# An antibody Fv against a heavy-metal-associated domain

## The starting interface

The starting design is an antibody Fv, a pair of heavy-chain and light-chain variable domains, set against the helices and adjoining loops of a heavy-metal-associated domain-containing protein.

Target sequence: MSEITLNVKGMKCGGCKKRVEDALVSLPGVSSVKIDLKKGEVQVAYDETSTGPEQIRKKIGEAGYQVA

Starting design: VH: QVQLQQSGAELVRAGSSVKMSCKASGYTFTDYYMNWVKQRPGQGLEWIGYIYPRSDLSSYNEKFKGKTTLTVDRSSSTAYMQLRSLTSEDAAVYFCAREVFIKSDDDYVDLWSWGQGTTLTVSS VL: DIQMTQTTSSLSASLGDRVTISCRASQDIDKFLNWYQQKPDGTVKLLIYYASSLKSGVPSRFSGSGSGTDYSLTISNLEHEDIATYFCQQLESGSMTFGGGTKLEIK

Predicted structure:
Amino acid sequence: MSEITLNVKGMKCGGCKKRVEDALVSLPGVSSVKIDLKKGEVQVAYDETSTGPEQIRKKIGEAGYQVA
Amino acid sequence: QVQLQQSGAELVRAGSSVKMSCKASGYTFTDYYMNWVKQRPGQGLEWIGYIYPRSDLSSYNEKFKGKTTLTVDRSSSTAYMQLRSLTSEDAAVYFCAREVFIKSDDDYVDLWSWGQGTTLTVSS
Amino acid sequence: DIQMTQTTSSLSASLGDRVTISCRASQDIDKFLNWYQQKPDGTVKLLIYYASSLKSGVPSRFSGSGSGTDYSLTISNLEHEDIATYFCQQLESGSMTFGGGTKLEIK
Repeated sequence: MSEITLNVKGMKCGGCKKRVEDALVSLPGVSSVKIDLKKGEVQVAYDETSTGPEQIRKKIGEAGYQVA
Repeated sequence: QVQLQQSGAELVRAGSSVKMSCKASGYTFTDYYMNWVKQRPGQGLEWIGYIYPRSDLSSYNEKFKGKTTLTVDRSSSTAYMQLRSLTSEDAAVYFCAREVFIKSDDDYVDLWSWGQGTTLTVSS
Repeated sequence: DIQMTQTTSSLSASLGDRVTISCRASQDIDKFLNWYQQKPDGTVKLLIYYASSLKSGVPSRFSGSGSGTDYSLTISNLEHEDIATYFCQQLESGSMTFGGGTKLEIK
């Protein structure tokens, strides 16, 4: 299990949080997603054998948000 | 100006399926989430789910999982909602609504622009 | 889900009156609340966003206020065109929910 914290632009409300959460929980290997809307931070716990930081960043982009 | 033109009224037999459309114009279709809302006579509005046209990312209100499928055709800027296994409980007006998130000063703005609605009647 | 409650389902008032429509959330929604007007013909339009910001083109006799769990829409100087049903919507949670609506009639 690994953990990464990403800075994500444009994530300003509960609806935005859900969209990022929905995208990331659909990615195999993700076990938890924690989002701090004030800081614009997304903390992801994941199985390194199933996914990684590049796939996580790509998935956030597919939801329409930009990783800083 | 944003316009969401929904397909015409439907009369459909119980047990079958229906697919209704929402054609978007006046903006870049793939940039914004599309929501769907149900309104039964004498009842409030229920959020059904959304779809993001750029990536087909979708999410559903748990109440509508299994009943509803949301899709898009990016080439025609059209969102679709399919309802399956129709019952009298599905008879309602259904709206599509484009959702925009904009930062404005210290406020965060979430604006919905609504289609005109599609009336679904279910016959036995 | 966050429950949105509009305890007044219908309201009768006179032309020129000031009315206030209330909306309560089951938890703090941090002003992520919109107000909509649904005319008798079924059309829906946004009046107020982020609890208190007036949508462009909406008459200034409409105003919104509130924070936390308690919100209200105030309509001053009622006119015939204000006959409609008014809904609040929370947008704090991604499973967005609406109040049950308050139908306004002019007597």

Residues are numbered sequentially along each chain, not by an antibody scheme. All structures and binding effects here are computed estimates that only experiments could confirm.

Target R19, in a helix, forms a salt bridge with heavy-chain E99 and lies against heavy-chain Y33 and Y50. The binder's CDR-H2 loop covers target D22, A23 and E62 through G64, while CDR-H3 and the light chain meet the target stretch from K12 to C16.

Each trial makes one or more substitutions in the best design so far, called the reference. At first this is the starting design.

## The loops around the site

Trial 1. Heavy-chain D105, in CDR-H3, has no lasting contact with the target. What does D105->P do?

Result: The prediction is essentially unchanged, and the reference stays. The proline makes no lasting contact either, and heavy-chain F101 loses its contact with target C13 at no evident cost.

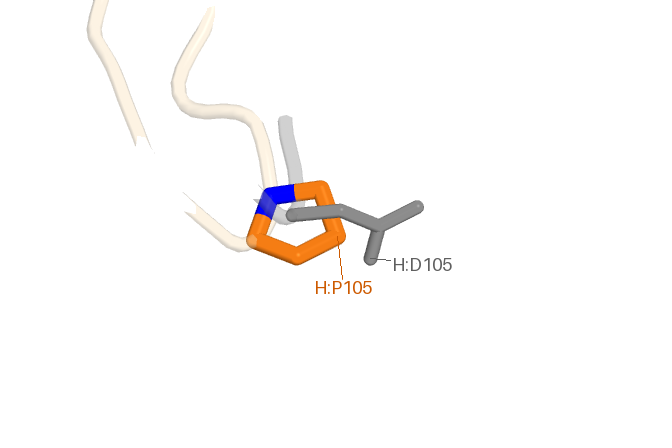
Heavy-chain D105->P, with the old binder laid onto the new pose, the old side chain gray and the new one orange; target residues, blue in close-ups, are too distant to appear here. Dashes in these pictures mark polar contacts in a single prediction; some don't hold up in repeat predictions, and the text doesn't count them.

Trial 2. Heavy-chain Y52, in CDR-H2, rests against target E62, A63 and G64, where a helix ends. How does Y52->I fare?

Result: It comes out behind in the prediction and is dropped. The complex cannot be modelled reliably, so the new contacts are unknown. Isoleucine may fit this helix end poorly, being branched near the backbone and lacking a polar group.

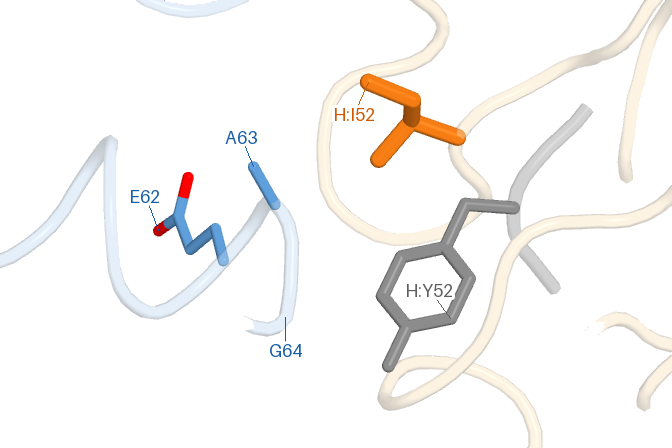
Heavy-chain Y52->I beside target E62, A63 and G64.

Trial 3. Heavy-chain Y33, in CDR-H1, lies against target R19 and hydrogen-bonds to the backbone of target A63. Heavy-chain S55, in CDR-H2, touches target E62 and bonds to its backbone. What follows from Y33->D together with S55->D?

Result: This variant is expected to be a weaker binder and is not kept. Its placement is uncertain. Added negative charge near target E62 could be unfavorable, but the effects of the two substitutions cannot be separated.

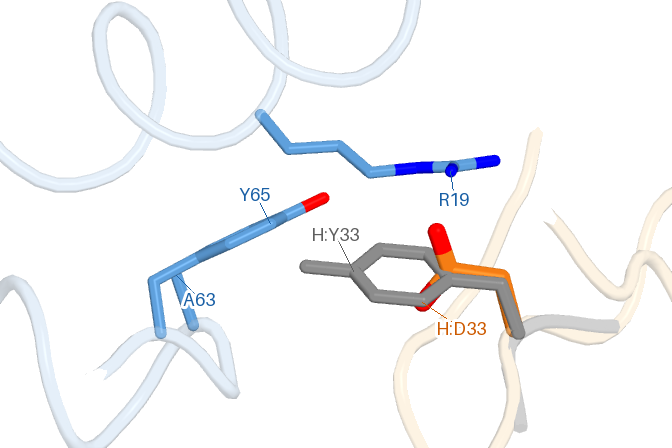
Heavy-chain Y33->D, laid onto the earlier design's pose, with target R19, A63 and Y65.

Trial 4. Heavy-chain L57, in CDR-H2, sits on target A23 and A63. Light-chain E92, in CDR-L3, shares a backbone hydrogen bond with target G14. What happens with heavy-chain L57->N plus light-chain E92->H?

Result: The pair falls behind in the prediction, with no dependable structure, and the reference holds. A backbone bond need not depend on the side chain, so losing the leucine is the likelier cause, though this trial alone cannot show it.

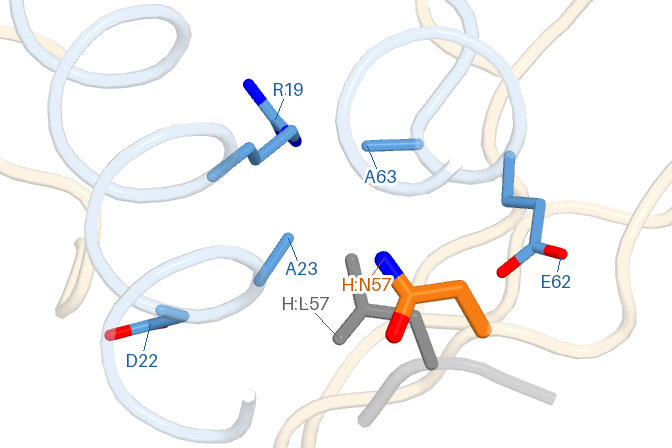
Heavy-chain L57->N among target R19, D22, A23, E62 and A63.

Trial 5. Light-chain S95, in CDR-L3, only grazes target K18. How does S95->Q compare?

Result: The two designs are predicted to be about level, so serine stays. Glutamine is longer but still only brushes K18, which suggests that neither polar side chain contributes much directly.

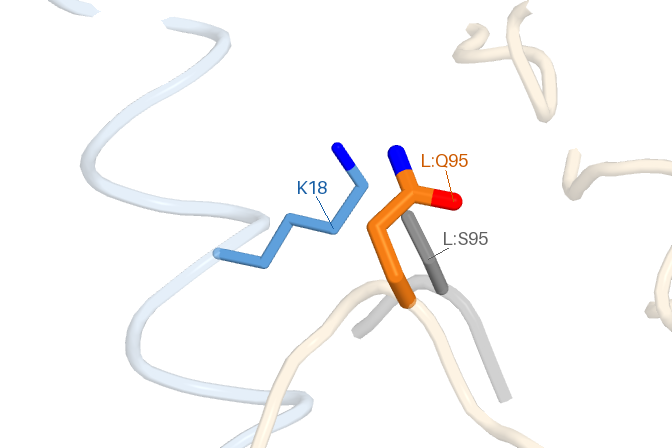
Light-chain S95->Q near target K18.

## CDR-H1 and CDR-H2 over the helices

Trial 6. Heavy-chain Y52 covers target E62, A63 and G64. What is the effect of removing its side chain with Y52->G?

Result: A weaker binder is expected, and the substitution is discarded. There is no trustworthy model of the complex. Glycine presumably gives up the tyrosine's contacts without replacing them, and it may also loosen the loop.

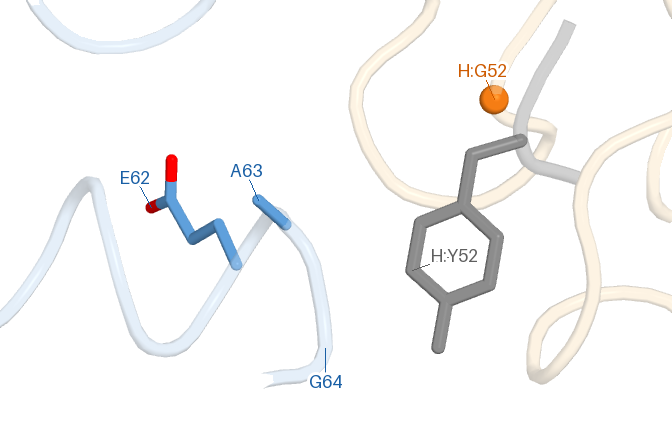
Heavy-chain Y52->G with target E62, A63 and G64.

Trial 7. Heavy-chain Y50, in CDR-H2, lies along target R19 and hydrogen-bonds to target D22. Where does Y50->I leave the design?

Result: The prediction puts it behind the reference, so tyrosine remains. The variant has no settled position on the target. A likely reason is that isoleucine offers neither a flat ring for the arginine nor a hydroxyl for the aspartate.

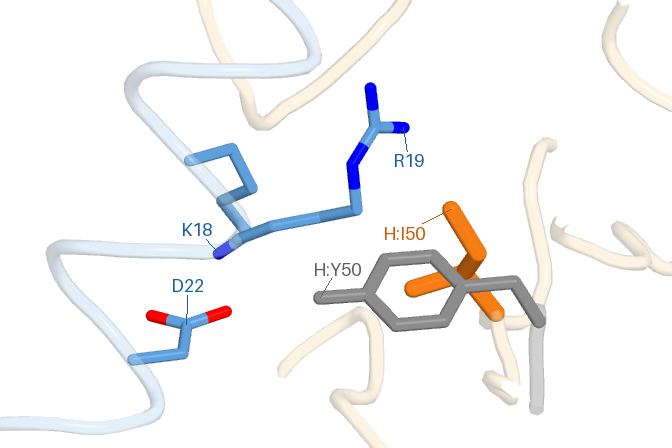
Heavy-chain Y50->I facing target K18, R19 and D22.

Trial 8. Heavy-chain L57 contacts target A23 and A63. What does L57->N do by itself?

Result: It comes out behind in the prediction, again without a reliable structure, and is dropped. A polar amide probably suits the alanine methyl groups less well than leucine does. This substitution could account for trial 4, leaving the effect of light-chain E92->H unknown.

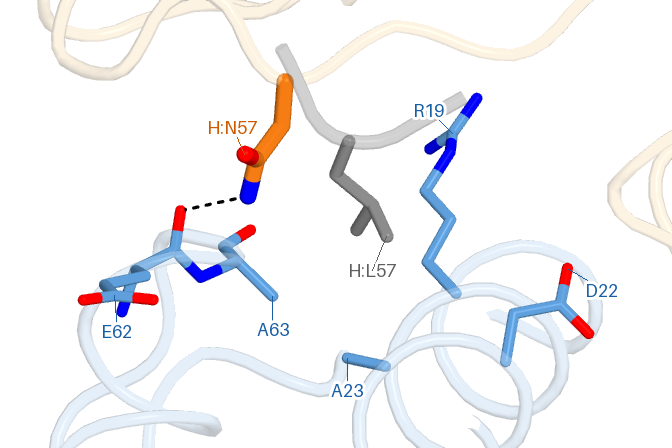
Heavy-chain L57->N with target R19, D22, A23, E62 and A63.

Trial 9. Heavy-chain Y33 touches target R19 and bonds to the backbone of target A63. How does the smaller side chain of Y33->T fare?

Result: Predicted binding is about the same, and the reference keeps its tyrosine. Threonine still touches R19 but loses the hydrogen bond, and heavy-chain S55 no longer packs against target E62. Heavy-chain Y52 and L57 now reach R19, and L57 also meets target D22, which may offset the losses.

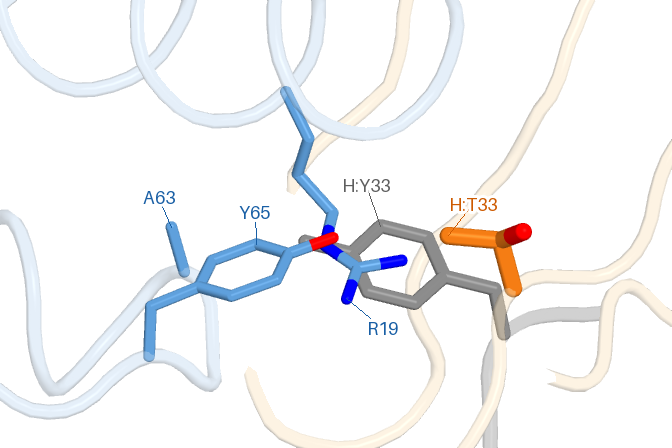
Heavy-chain Y33->T beside target R19, A63 and Y65.

Trial 10. Heavy-chain S55 touches target E62 and hydrogen-bonds to its backbone. What comes of S55->I?

Result: It comes out ahead in the prediction and becomes the reference. Isoleucine rests against E62 without the hydrogen bond. Heavy-chain L57 trades target A63 for D22, heavy-chain Y108 gains target G10, and heavy-chain Y52 loses target G64. A larger nonpolar group may cover the glutamate's carbon stem well enough to outweigh the lost bond, although the shifts elsewhere could also contribute.

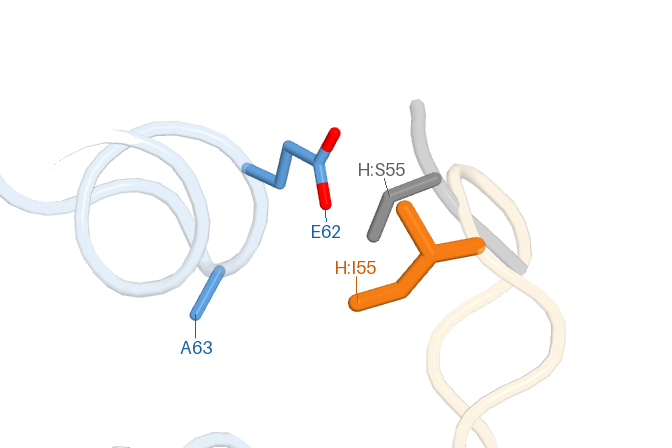
Heavy-chain S55->I next to target E62 and A63.

## Around target K12 and D22

Trial 11. In the new reference, heavy-chain S59 in CDR-H2 hydrogen-bonds to target K18 and D22, and heavy-chain Y108 in CDR-H3 leans on target G10 and K12. What do S59->F and Y108->S do together?

Result: The expected outcome is a weaker binder, and neither is kept. The binding geometry is unresolved. Phenylalanine cannot make the serine's side-chain bonds, and serine cannot cover as much surface as tyrosine, so either or both may be responsible.

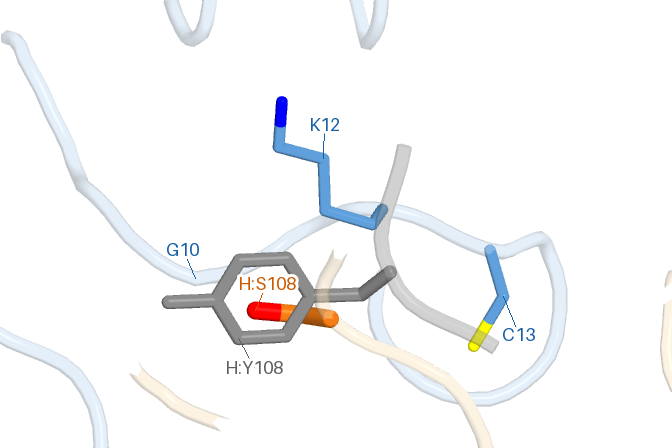
Heavy-chain Y108->S near target G10, K12 and C13.

Trial 12. Heavy-chain L57 now lies against target D22 and A23. How does L57->D compare?

Result: It comes out far behind in the prediction and is rejected. No reliable complex emerges, but a carboxylate here would plausibly repel D22 as well as forfeit the nonpolar contact with A23.

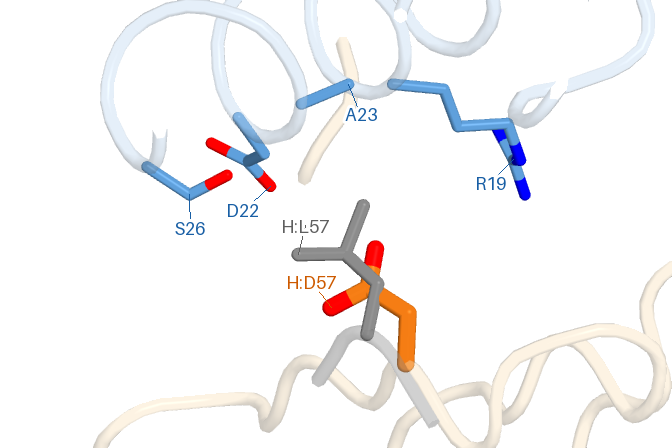
Heavy-chain L57->D with target R19, D22, A23 and S26.

Trial 13. Heavy-chain Y50 contacts both a positive target residue, R19, and a negative one, D22. What does Y50->E do?

Result: A far weaker binder is expected, so the reference stands. The variant cannot be placed with confidence. Glutamate might in principle pair with R19, but it removes the ring and replaces the hydrogen-bond donor to D22 with a like charge, which probably costs more.

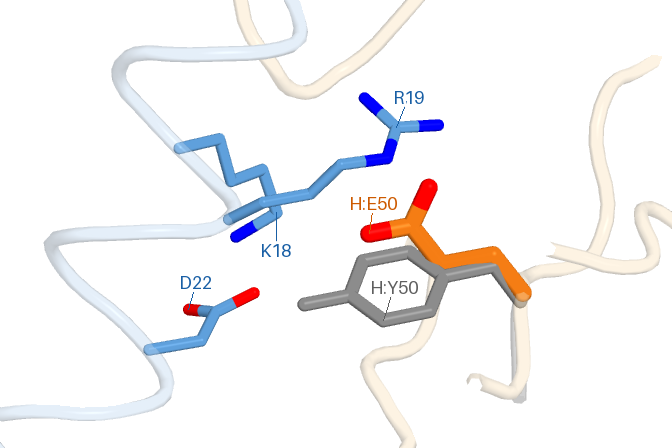
Heavy-chain Y50->E, laid onto the earlier design's pose, with target K18, R19 and D22.

## The helix end at target E62

Trial 14. In the current reference, heavy-chain Y52 rests on target A63. What follows from Y52->N?

Result: This variant is expected to be a stronger binder and becomes the reference, carrying both heavy-chain N52 and I55. Asparagine hydrogen-bonds to the backbone of target E62. Heavy-chain Y33 gains packing against A63, while heavy-chain F101 loses a contact with target R19.

Backbone carbonyls at the end of a helix often lack partners, and a short amide can supply one. Isoleucine and glycine have no such group, which may explain the contrast, though they were tried before I55 was present.

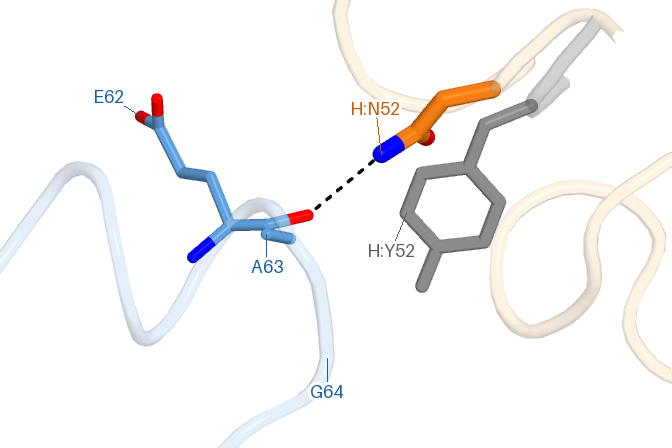
Heavy-chain Y52->N beside target E62, A63 and G64.

## CDR-H3 and CDR-L3

Trial 15. Neither heavy-chain D105 nor D110, both in CDR-H3, touches the target consistently. What happens with D105->P and D110->M together?

Result: The pair comes out ahead in the prediction, and both enter the reference. P105 only skims target K12, and M110 makes no lasting contact. Elsewhere, heavy-chain V109 gains target R19, while light-chain L91 meets target C13 and takes over from light-chain E92 a backbone hydrogen bond with target G15.

The benefit therefore seems indirect, perhaps from reshaping CDR-H3 or reducing its negative charge. D105->P alone was neutral, but in a different reference, and D110->M is untested alone, so the credit belongs to the pair.

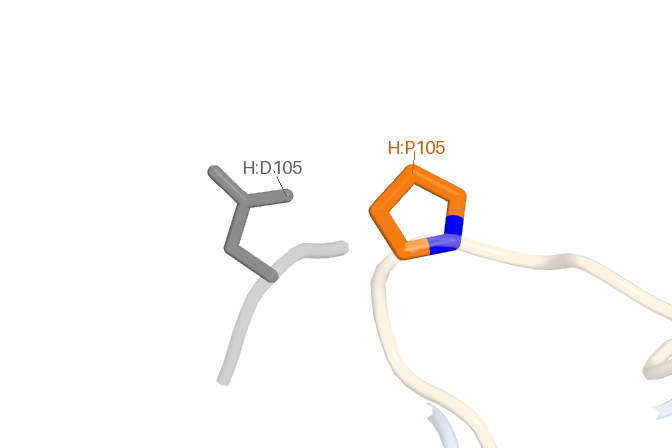
Heavy-chain D105->P, with the old binder laid onto the new pose and no target residue near enough to draw.

Trial 16. Light-chain M96, in CDR-L3, makes only glancing contact with target R19. How does M96->Y fare?

Result: It lands behind in the prediction, and methionine stays. The tyrosine settles against target G15, and heavy-chain W47 and Y50 gain target K18, but light-chain L91 loses target C13. The bulky ring may disturb the fit of the loop, although the contacts do not clearly explain the outcome.

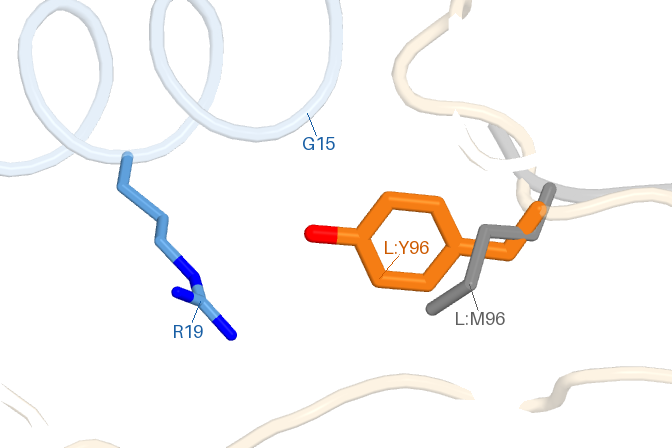
Light-chain M96->Y with target G15 and R19.

Trial 17. Light-chain S95 still just brushes target K18. What is the effect of S95->P?

Result: The variant is expected to be a weaker binder and is set aside. Proline has no consistent target contact, but losing so faint a touch explains little. Since glutamine was tolerated earlier, proline's restricted backbone and missing amide hydrogen may distort CDR-L3.

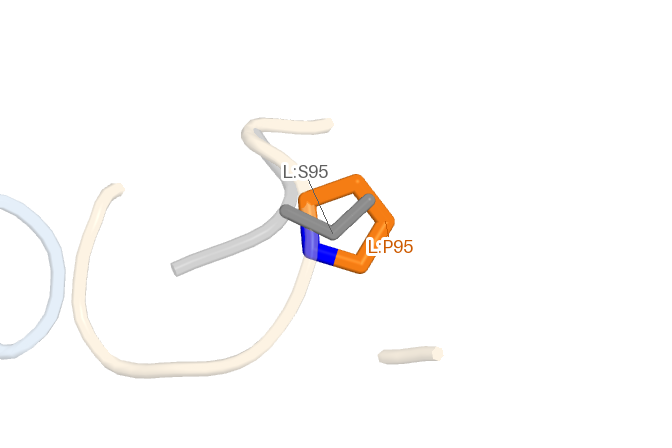
Light-chain S95->P, with no target residue close enough to show.

## The helix face at target A23

Trial 18. Heavy-chain L57 sits against target A23 and the negatively charged target D22. What does L57->K do?

Result: The prediction places it far behind, with no dependable structure, and leucine is retained. Any attraction to D22 evidently fails to compensate. With asparagine, aspartate and lysine all trailing leucine, this position seems to need nonpolar packing.

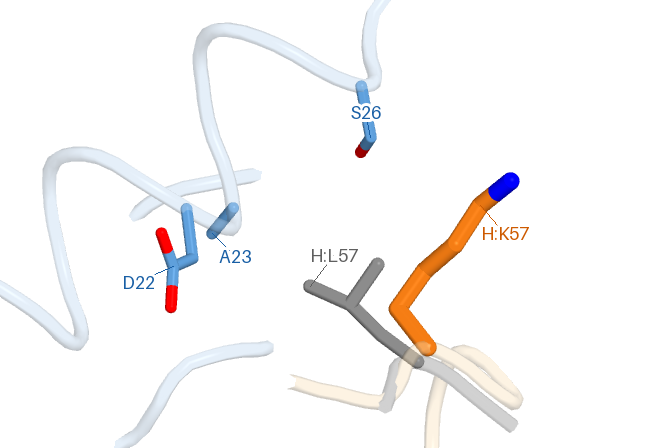
Heavy-chain L57->K near target D22, A23 and S26.

## The resulting complex

The best design is the reference from trial 15, carrying heavy-chain Y52->N, S55->I, D105->P and D110->M with the light chain unchanged. It comes out far ahead of the starting design in the prediction, and its interface is modelled with moderate confidence.

Final design: VH: QVQLQQSGAELVRAGSSVKMSCKASGYTFTDYYMNWVKQRPGQGLEWIGYINPRIDLSSYNEKFKGKTTLTVDRSSSTAYMQLRSLTSEDAAVYFCAREVFIKSPDDYVMLWSWGQGTTLTVSS VL: DIQMTQTTSSLSASLGDRVTISCRASQDIDKFLNWYQQKPDGTVKLLIYYASSLKSGVPSRFSGSGSGTDYSLTISNLEHEDIATYFCQQLESGSMTFGGGTKLEIK

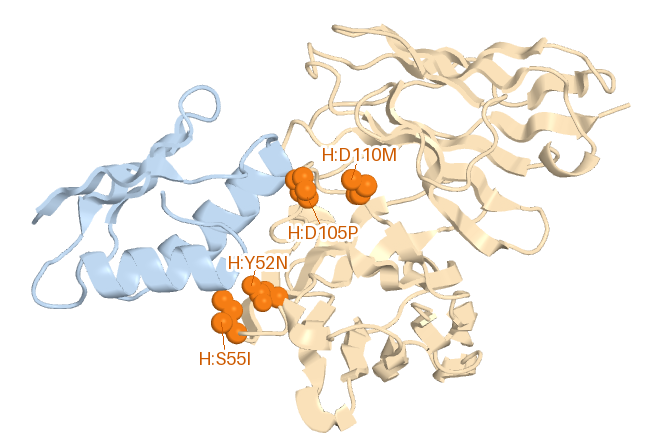
The whole final complex, with the target pale blue, the binder pale orange and the side chains that differ from the start as orange spheres.

## What this target wants from a binder

The predictions favor a binder centered on target R19 and D22. Heavy-chain E99 pairs with the arginine, and heavy-chain Y33, Y50 and V109 surround it. Tyrosine is favored at heavy-chain 50, probably for its ring and its hydrogen bond to D22, whereas heavy-chain 33 also tolerates threonine. Heavy-chain S59 bonds to target K18 and D22, and heavy-chain 57 favors nonpolar leucine against target D22 and A23.

At target E62, the predictions favor a short hydrogen-bond donor, asparagine, at heavy-chain 52 and a nonpolar isoleucine at heavy-chain 55. Nearby, heavy-chain R54 bonds to the backbone of target G61, and heavy-chain F101 meets target Y65.

The target stretch from G10 to G15 is held by packing from heavy-chain D107, Y108 and V109 and light-chain F32, and by backbone bonds from light-chain L91 and E92. Proline and methionine at heavy-chain 105 and 110 are favored as a pair despite little direct contact.

The predictions most strongly disfavor either charge at heavy-chain 57 and glutamate at heavy-chain 50. They also disfavor asparagine at heavy-chain 57, isoleucine at heavy-chain 50 or 52, glycine at heavy-chain 52, proline at light-chain 95 and tyrosine at light-chain 96.